# Minibinder Workshop: DUF5615 Domain-Containing Protein

The target is a bacterial DUF5615 domain-containing protein.

Target sequence: MSIKFLLDENIPYALIDLLESRGFTVMHLKRIGKGGIRNGEVYEFAEKNKMWIITRDADFQNIKKFNTYNVAGIILIKLTLTKTDYLLKSLKRFLDKYNDKLSEKRLIIVEDYVVRVY

Starting binder sequence: NNYTSKEMMDLFMKLYNEEEEKEKGKKVVGGSVMIDPMHKALIRAIEERGATPDQIKKLLAMVEKEFGGEMSEEDKELFEEMKEDVMDAAKDAQ

Computed backbone of the complex, before any changes:
Amino acid sequence: MSIKFLLDENIPYALIDLLESRGFTVMHLKRIGKGGIRNGEVYEFAEKNKMWIITRDADFQNIKKFNTYNVAGIILIKLTLTKTDYLLKSLKRFLDKYNDKLSEKRLIIVEDYVVRVY
Amino acid sequence: NNYTSKEMMDLFMKLYNEEEEKEKGKKVVGGSVMIDPMHKALIRAIEERGATPDQIKKLLAMVEKEFGGEMSEEDKELFEEMKEDVMDAAKDAQ
Repeated sequence: MSIKFLLDENIPYALIDLLESRGFTVMHLKRIGKGGIRNGEVYEFAEKNKMWIITRDADFQNIKKFNTYNVAGIILIKLTLTKTDYLLKSLKRFLDKYNDKLSEKRLIIVEDYVVRVY
Repeated sequence: NNYTSKEMMDLFMKLYNEEEEKEKGKKVVGGSVMIDPMHKALIRAIEERGATPDQIKKLLAMVEKEFGGEMSEEDKELFEEMKEDVMDAAKDAQ
């Protein structure tokens, strides 16, 4: 029942600590030696391992690709500020209020002060 | 960056209306549809138009006065968080 996260290479390592502190299993592409792989390969890896992809790459907003791969879900981060502390604060708020949105396959967009679902 | 407080509020209202318009018709499942475009407008004033920390501090007071009566409890909570984030961003841009 543990939700598994796959962090894209440009996601700060500090998010690993936050997610693990919440009881989640976390992998980071860069830490496992898969930095720079193509987006299709990220989809394939997440599909095989039934993971939620966390990314800043807007290419993952592609609903056709999202529907093609049987990943656990996608969290697309669209924050206006790039500082790690700001990202952690925003994701902590998301996890505190919207954890129930992780129970089904969803494409979730986390913005500064709103959350959207496709 | 020689803008008066009135000119900064006029700029903010223009940017706020632009950001609010971009959000029309999108499905939102949570958060604040008031605070989110407000934050975006303030960051644009800092990063694109060169607003200083002093200008932003005065602007935040004017924005709070203008919008405060329309804020829900959640909006007020998020507004206070947004003020901290915006002031930090303004100082970092110096």

Every structure and every effect on binding described here is computed by a structure prediction model, not measured in a laboratory.

## Round 1: D36K/D85E

Problem: The template is the starting design. Position 36 lies in the binder's helix 2 and position 85 in its helix 4. What happens when Asp36 becomes lysine and Asp85 becomes glutamate?

Solution: D36K/D85E is computed to be favorable, and both mutations enter the template. The old Asp36 hydrogen-bonds to the backbone of the target's Tyr113, but it sits near two target acids, Glu111 and Asp112. Lys36 forms a salt bridge with Glu111 and packs against Asp112 and Val114. Glu85 keeps the salt bridge to the target's Lys89 and the contact with Tyr86, though the hydrogen bond to Tyr113 is lost. Replacing like charge with opposite charge at position 36 is a plausible reason for the gain, but the pair is tested only together.

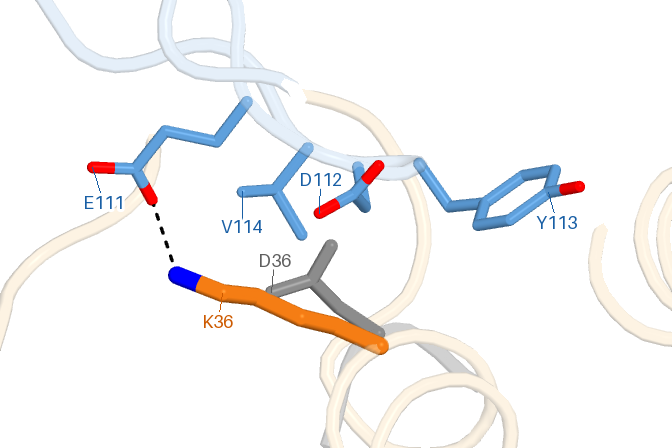
Close-up of D36K, with the old side chain gray, the new one orange, and target residues Glu111, Asp112, Tyr113 and Val114 blue. The close-ups each come from a single predicted structure, whose polar contacts are dashed; the text follows the consensus of the predictions, so the two can differ.

## Round 2: G30L/K36W

Problem: Gly30 is in the binder loop that runs beside a target strand, and Lys36 is the residue just introduced in helix 2. Can both take large hydrophobic side chains, leucine and tryptophan?

Solution: G30L/K36W scores far below the template, which stays unchanged. Leu30 gains packing on the target's Tyr98 and Val115 and keeps its backbone hydrogen bond with Val115. Trp36 still touches Asp112 and Val114 and hydrogen-bonds to Glu111, but the salt bridge is gone. Nearby, Val28 loses its packing on Val114 and Arg116, and Val29 loses a backbone hydrogen bond with Val115. Perhaps the added bulk disturbs the loop while the lost charge leaves Glu111 less well answered; the two effects cannot be separated.

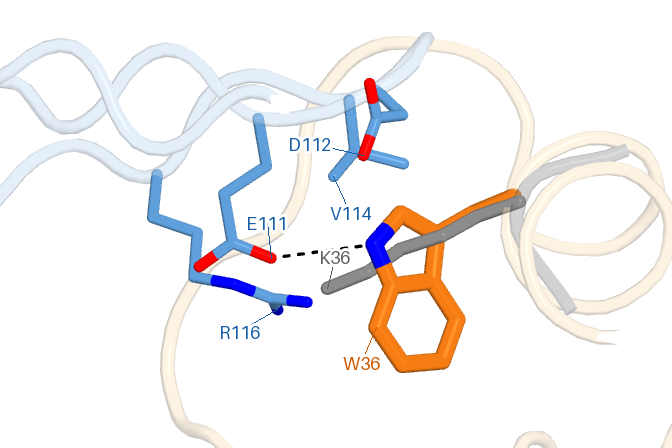
Close-up of K36W with target residues Glu111, Asp112, Val114 and Arg116.

## Round 3: E81Q/E85M

Problem: Glu81 and Glu85 sit one turn apart on helix 4. What if they become glutamine and methionine, removing both negative charges?

Solution: By the score, E81Q/E85M is greatly inferior, and the template keeps both glutamates. Glu81 forms a salt bridge with the target's Arg93; Gln81 offers hydrogen bonds to Arg93 and Tyr86 instead. Glu85 pairs with Lys89 and packs on Tyr86, whereas Met85 moves its contact to Leu81. The target is basic along this stretch, so losing two acids at once is a likely cause. How the blame divides between them is unknown.

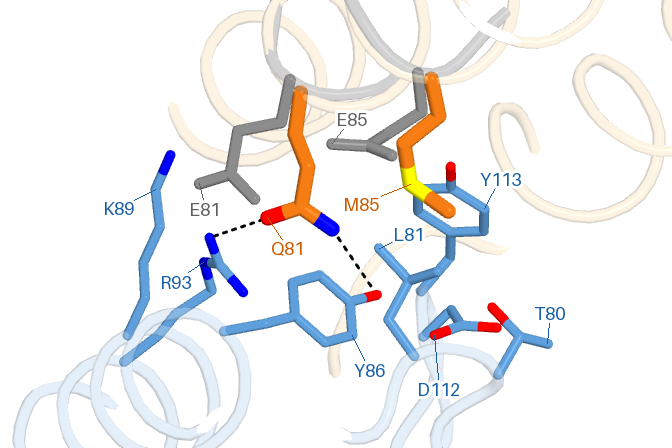
Close-up of E85M and E81Q, the old binder laid onto the new pose, with target residues Thr80, Leu81, Tyr86, Lys89, Arg93, Asp112 and Tyr113.

## Round 4: I35V/E81D

Problem: Both changes are conservative: a smaller hydrophobic residue at position 35 in helix 2, and a shorter acid at position 81 in helix 4. Does trimming them matter?

Solution: I35V/E81D scores level with the template, so neither mutation is adopted. Val35 packs on the target's Tyr113 just as Ile35 does, and Asp81 retains the salt bridge with Arg93. The chemical character of each position survives, which fits the flat result.

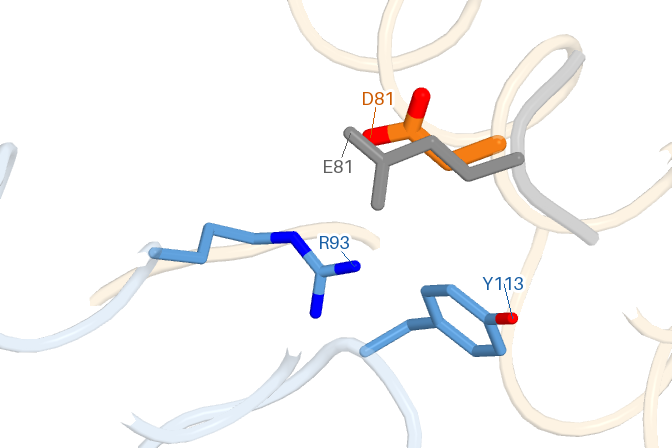
Close-up of E81D with target residues Arg93 and Tyr113.

## Round 5: I35V/L78Y

Problem: I35V returns, now beside a change of Leu78 in helix 4 to tyrosine. Does a larger, aromatic residue work at 78?

Solution: The modelled interface deteriorates badly with I35V/L78Y, and the template stands. Oddly, the listed contacts barely change: Val35 still packs on the target's Tyr113, and Tyr78 still packs on Arg93 and Tyr113, as Leu78 does. Because I35V is neutral alongside E81D, suspicion falls on L78Y. Tyrosine's extra size may strain a snug site, but the contacts themselves do not explain the drop.

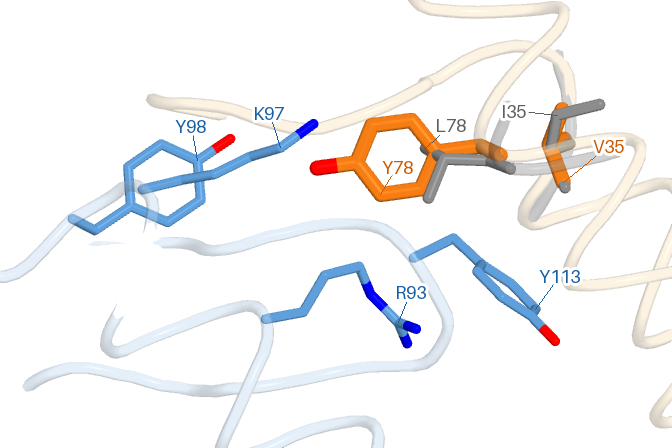
Close-up of L78Y and I35V with target residues Arg93, Lys97, Tyr98 and Tyr113.

## Round 6: V29E/V33L

Problem: Val29 and Val33 both belong to the loop before helix 2. What follows when the first becomes glutamate and the second leucine?

Solution: V29E/V33L is superior by the score, and the template takes on both. Val29 packs on the target's Val115, Arg116 and Val117 and shares a backbone hydrogen bond with Val115. Glu29 keeps all of that, reaches Tyr98 and Lys101 as well, and adds a salt bridge with Lys101. Residue 33 has only a marginal contact with Val114 before and after. The longer, polar side chain at 29 probably suits this lysine-bearing edge, although V33L is not tested separately.

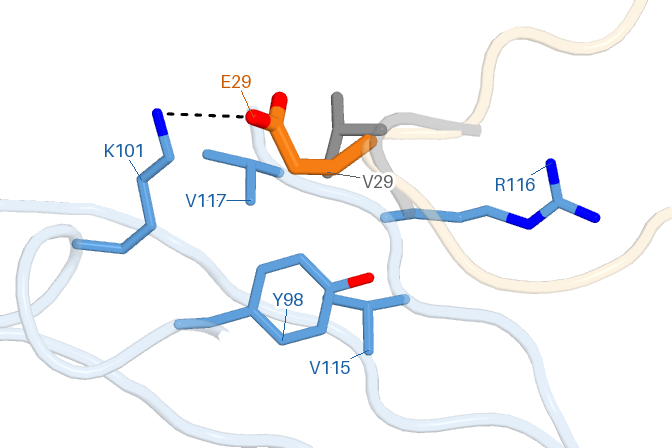
Close-up of V29E with target residues Tyr98, Lys101, Val115, Arg116 and Val117.

## Round 7: G31D/E85I

Problem: Gly31 is a loop residue, and Glu85 faces the target from helix 4. Can they become aspartate and isoleucine?

Solution: G31D/E85I is computed to be unfavorable, so the template does not move. Gly31's backbone hydrogen bond to the target's Tyr98 disappears, and Asp31 finds no lasting contact of its own. Glu29 picks up a backbone bond to Tyr98, but Gly30 and Ser32 lose theirs with Val115 and Tyr113. Ile85 still packs on Tyr86 yet cannot pair with Lys89. A disturbed loop and an unpaired lysine both fit the loss, in unknown proportion.

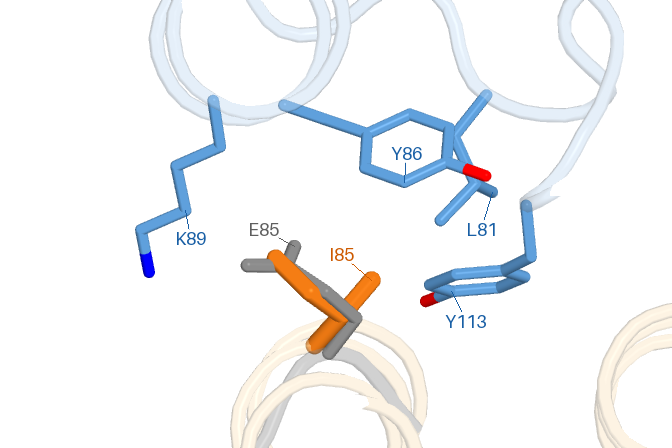
Close-up of E85I with target residues Leu81, Tyr86, Lys89 and Tyr113.

## Round 8: H39F/E70K

Problem: His39 sits in the middle of helix 2; Glu70 is in helix 3. What is the effect of phenylalanine at 39 and lysine at 70?

Solution: The modelled interface improves with H39F/E70K, and both mutations join the template. His39 packs on the target's Leu81, Asp112 and Tyr113. Phe39 holds these contacts and adds Tyr86, while neighbouring Lys40 and Ile43 gain contacts with Thr80. Residue 70 has no steady target contact in either form. A nonpolar aromatic ring among a leucine and two tyrosines is a reasonable explanation, though any indirect effect of E70K remains untested.

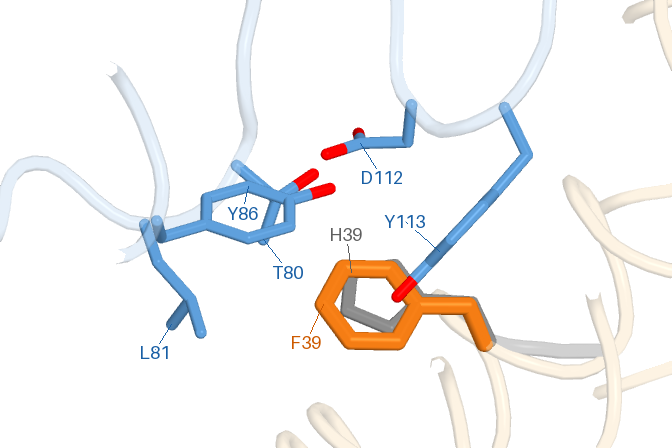
Close-up of H39F with target residues Thr80, Leu81, Tyr86, Asp112 and Tyr113.

## Round 9: E29H/F39V

Problem: Two residues recently added to the template change again: loop Glu29 to histidine and helix 2 Phe39 to valine. Are these substitutes good enough?

Solution: E29H/F39V scores far below the template, which retains Glu29 and Phe39. His29 still packs on the target's Tyr98, Lys101, Arg116 and Val117 and keeps the backbone bond with Val115, but it loses the salt bridge with Lys101. Val39 reaches only Asp112 and Tyr113, giving up Leu81 and Tyr86. The smaller side chain at 39 probably leaves the hydrophobic contact underfilled; the share owed to E29H is unclear.

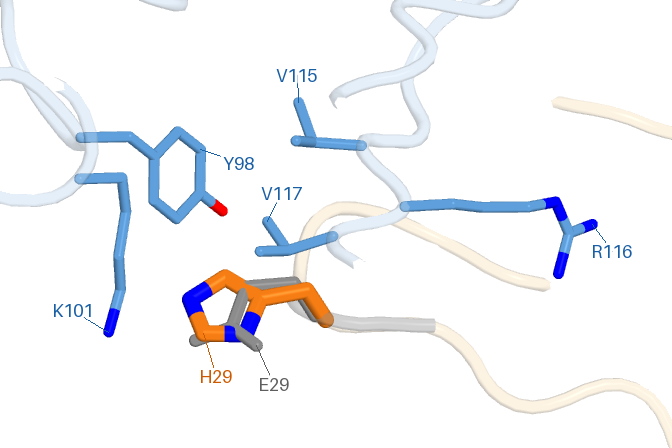
Close-up of E29H with target residues Tyr98, Lys101, Val115, Arg116 and Val117.

## Round 10: G31N/K36S

Problem: Gly31 in the loop becomes asparagine, and Lys36 in helix 2 becomes serine. Can small polar groups serve at both places?

Solution: By the score, G31N/K36S is inferior, and the template is kept. Asn31 loses the backbone hydrogen bond to the target's Tyr98 and only grazes Lys97. Ser36 hydrogen-bonds to the backbone of Asp112 and packs on Val114, but it has no charge to pair with Glu111. Gly30's backbone bond with Val115 also vanishes. Losing the positive charge at 36 and disturbing the loop at 31 are both credible causes.

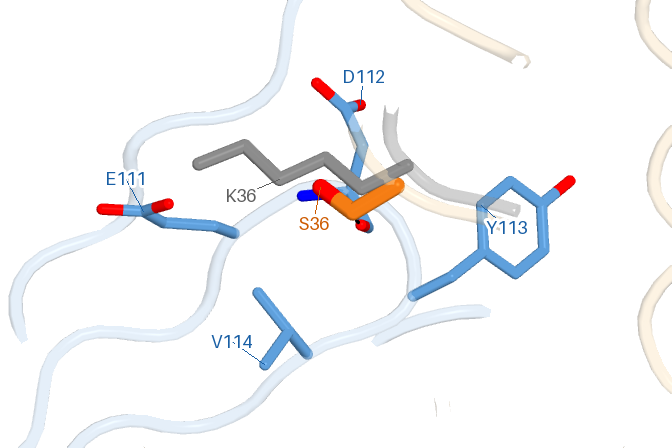
Close-up of K36S with target residues Glu111, Asp112, Tyr113 and Val114.

## Round 11: E29Q/I35V

Problem: Glutamine is nearly the same size as glutamate but uncharged. What happens when it replaces Glu29, with I35V alongside?

Solution: E29Q/I35V is on a par with the template, which therefore stays as it is. Gln29 loses the salt bridge with the target's Lys101 but still packs on Tyr98, Lys101, Val115 and Val117 and keeps its backbone bond with Val115. Val35 stays on Tyr113. Gly31's backbone bond to Tyr98 is lost, while Glu85 gains a salt bridge with Lys83. Size and polarity at 29 may therefore count for more than full charge.

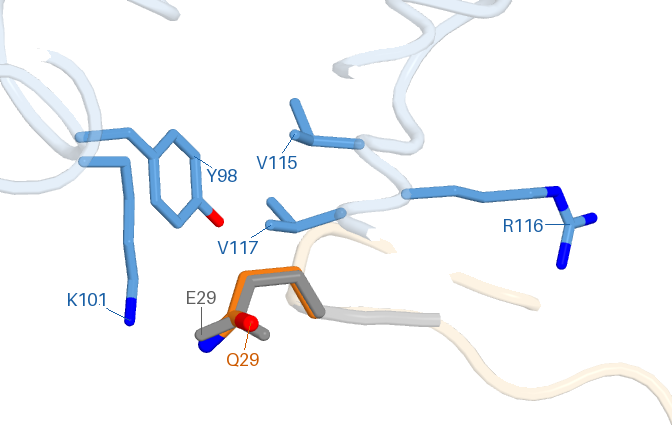
Close-up of E29Q with target residues Tyr98, Lys101, Val115, Arg116 and Val117.

## Round 12: E29L/G30V

Problem: Now the adjacent loop residues Glu29 and Gly30 become leucine and valine. Does a greasier loop suit the target strand?

Solution: E29L/G30V is computed to be unfavorable, and the template is not altered. Leu29 packs on the target's Lys101, Val115 and Val117 but drops Tyr98, Arg116 and the salt bridge. Val30 gains packing on Tyr98, and both residues keep backbone bonds with Val115, yet Gly31 loses its own to Tyr98. A nonpolar side chain beside Lys101 is a likely weakness, with added bulk at 30 a second possibility.

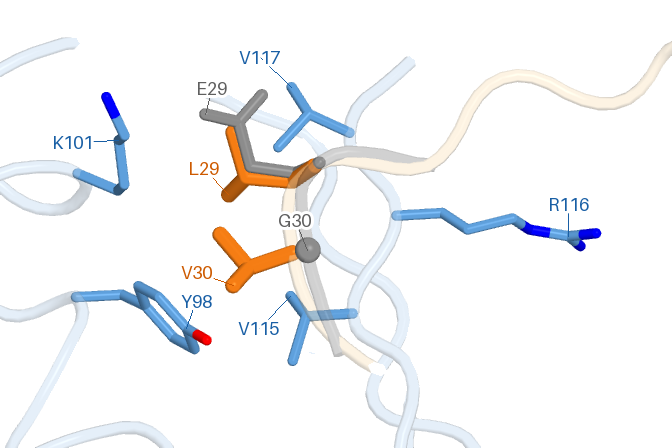
Close-up of E29L and G30V with target residues Tyr98, Lys101, Val115, Arg116 and Val117.

## Round 13: F39N/M82K

Problem: Phe39 in helix 2 and Met82 in helix 4 are both hydrophobic. What if they become asparagine and lysine?

Solution: The modelled interface deteriorates severely with F39N/M82K, so the template holds. Phe39 packs on the target's Leu81, Tyr86, Asp112 and Tyr113, and Met82 packs on Tyr113. The model cannot place either replacement with confidence, so no new contacts can be read. Putting polar groups where the target offers leucine and tyrosine is the probable problem, with the two contributions unresolved.

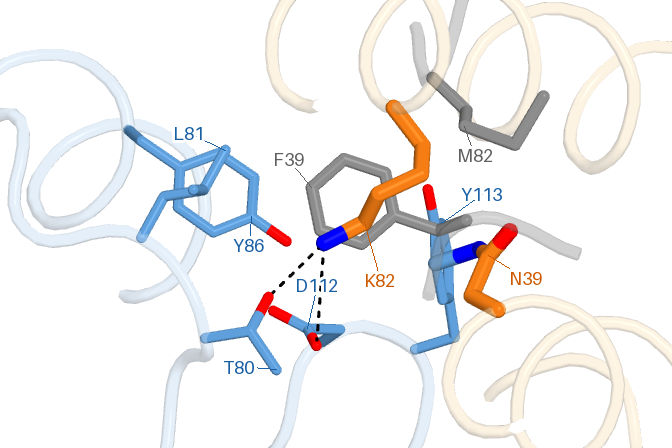
Close-up of F39N and M82K with target residues Thr80, Leu81, Tyr86, Asp112 and Tyr113.

## Round 14: I35M/I43E

Problem: Both isoleucines lie in helix 2. Can position 35 accept methionine while position 43 accepts glutamate?

Solution: I35M/I43E falls far below the template in score, and both isoleucines remain. Met35 still packs on the target's Tyr113. Ile43 packs on Thr80 and Leu81, whereas Glu43 has only a faint contact with Leu81. Lys40 also loses its hydrogen bond to Thr80, and Glu29 its packing on Val115. A charged group facing leucine is the likelier fault, but I35M is not cleared.

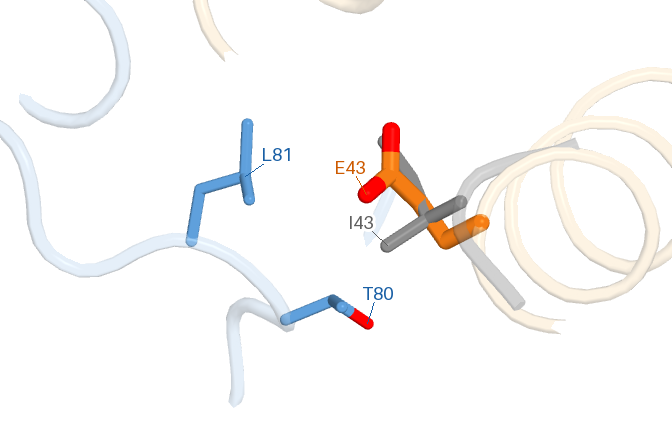
Close-up of I43E with target residues Thr80 and Leu81.

## Round 15: I43F/E85L

Problem: Position 43 stays hydrophobic but grows to phenylalanine, and Glu85 in helix 4 becomes leucine. Is more hydrophobic surface helpful here?

Solution: I43F/E85L is inferior by the score, leaving the template as before. Phe43 keeps the target's Leu81 but loses Thr80, a contact that Phe39 picks up. Leu85 packs on Tyr86 but gives up the salt bridge with Lys89. That unanswered lysine is a sensible explanation, and whether the larger ring at 43 also hurts is left open.

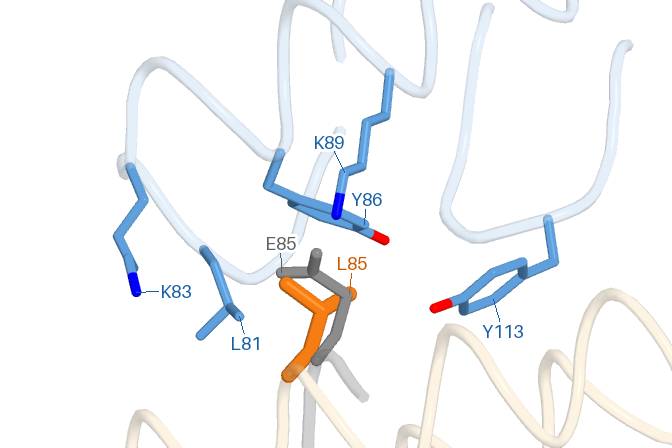
Close-up of E85L with target residues Leu81, Lys83, Tyr86, Lys89 and Tyr113.

## Round 16: K27E/E85Q

Problem: Lys27 in the loop becomes glutamate, and Glu85 becomes glutamine. Does this exchange of charges alter the result?

Solution: K27E/E85Q scores about even with the template, and neither mutation is carried forward. Lys27 hardly meets the target's Arg116, while Glu27 makes a backbone hydrogen bond to it. Gln85 still packs on Tyr86 and hydrogen-bonds to the target's Asp85. It loses the salt bridge with Lys89, but the binder's Glu84 forms one instead. That replacement pairing may be why the score holds.

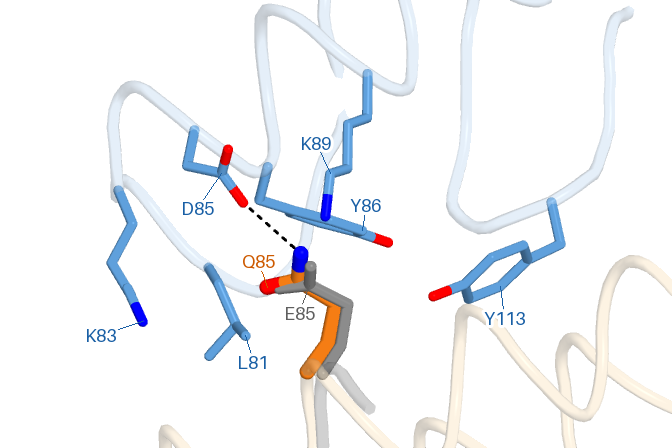
Close-up of E85Q with target residues Leu81, Lys83, Asp85, Tyr86, Lys89 and Tyr113.

## The final design

The best design is the template after H39F/E70K. It carries D36K, D85E, V29E, V33L, H39F and E70K, and it scores far above the starting design.

Final binder sequence: NNYTSKEMMDLFMKLYNEEEEKEKGKKVEGGSLMIKPMFKALIRAIEERGATPDQIKKLLAMVEKEFGGKMSEEDKELFEEMKEEVMDAAKDAQ

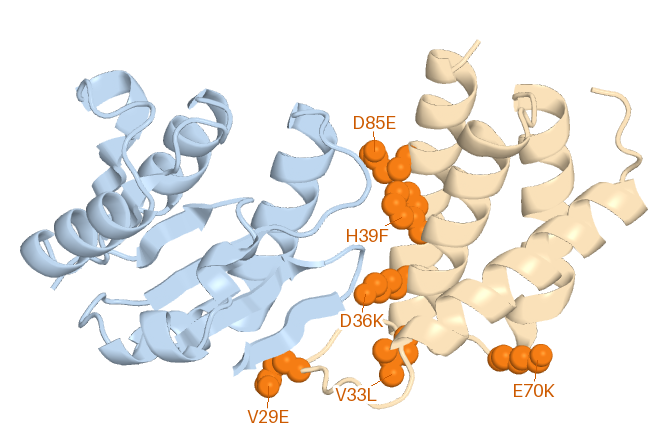
The whole final complex, with the target pale blue, the binder pale orange, and the side chains that differ from the start shown as orange spheres.

## What this target wants from a binder

The predictions favor a hydrophobic centre ringed by matched charges. At the centre, position 39 does best with phenylalanine against the target's Leu81, Tyr86 and Tyr113; valine and asparagine both appear in much poorer pairs. Position 43 favors isoleucine, and glutamate there looks especially risky. Position 35 tolerates valine, while Leu78 and Met82 are best left alone.

Around that centre, charge matters. Position 36 favors lysine, facing the target's Glu111. Position 81 favors an acid near Arg93, and aspartate serves as well as glutamate. Position 85 favors glutamate near Lys89; glutamine holds level in one pairing, but methionine, isoleucine and leucine all accompany losses. Position 29 favors a long polar side chain, either glutamate or glutamine, over leucine and probably histidine.

The loop calls for restraint. Gly30 and Gly31 support backbone hydrogen bonds with the target's Val115 and Tyr98, and every replacement tried at either appears in a losing pair. Since those mutations always come with a partner, this is a caution, not a proven rule. Overall, the predictions advise against leaving the target's lysines unpaired, burying charge against Leu81, or adding bulk to the glycines.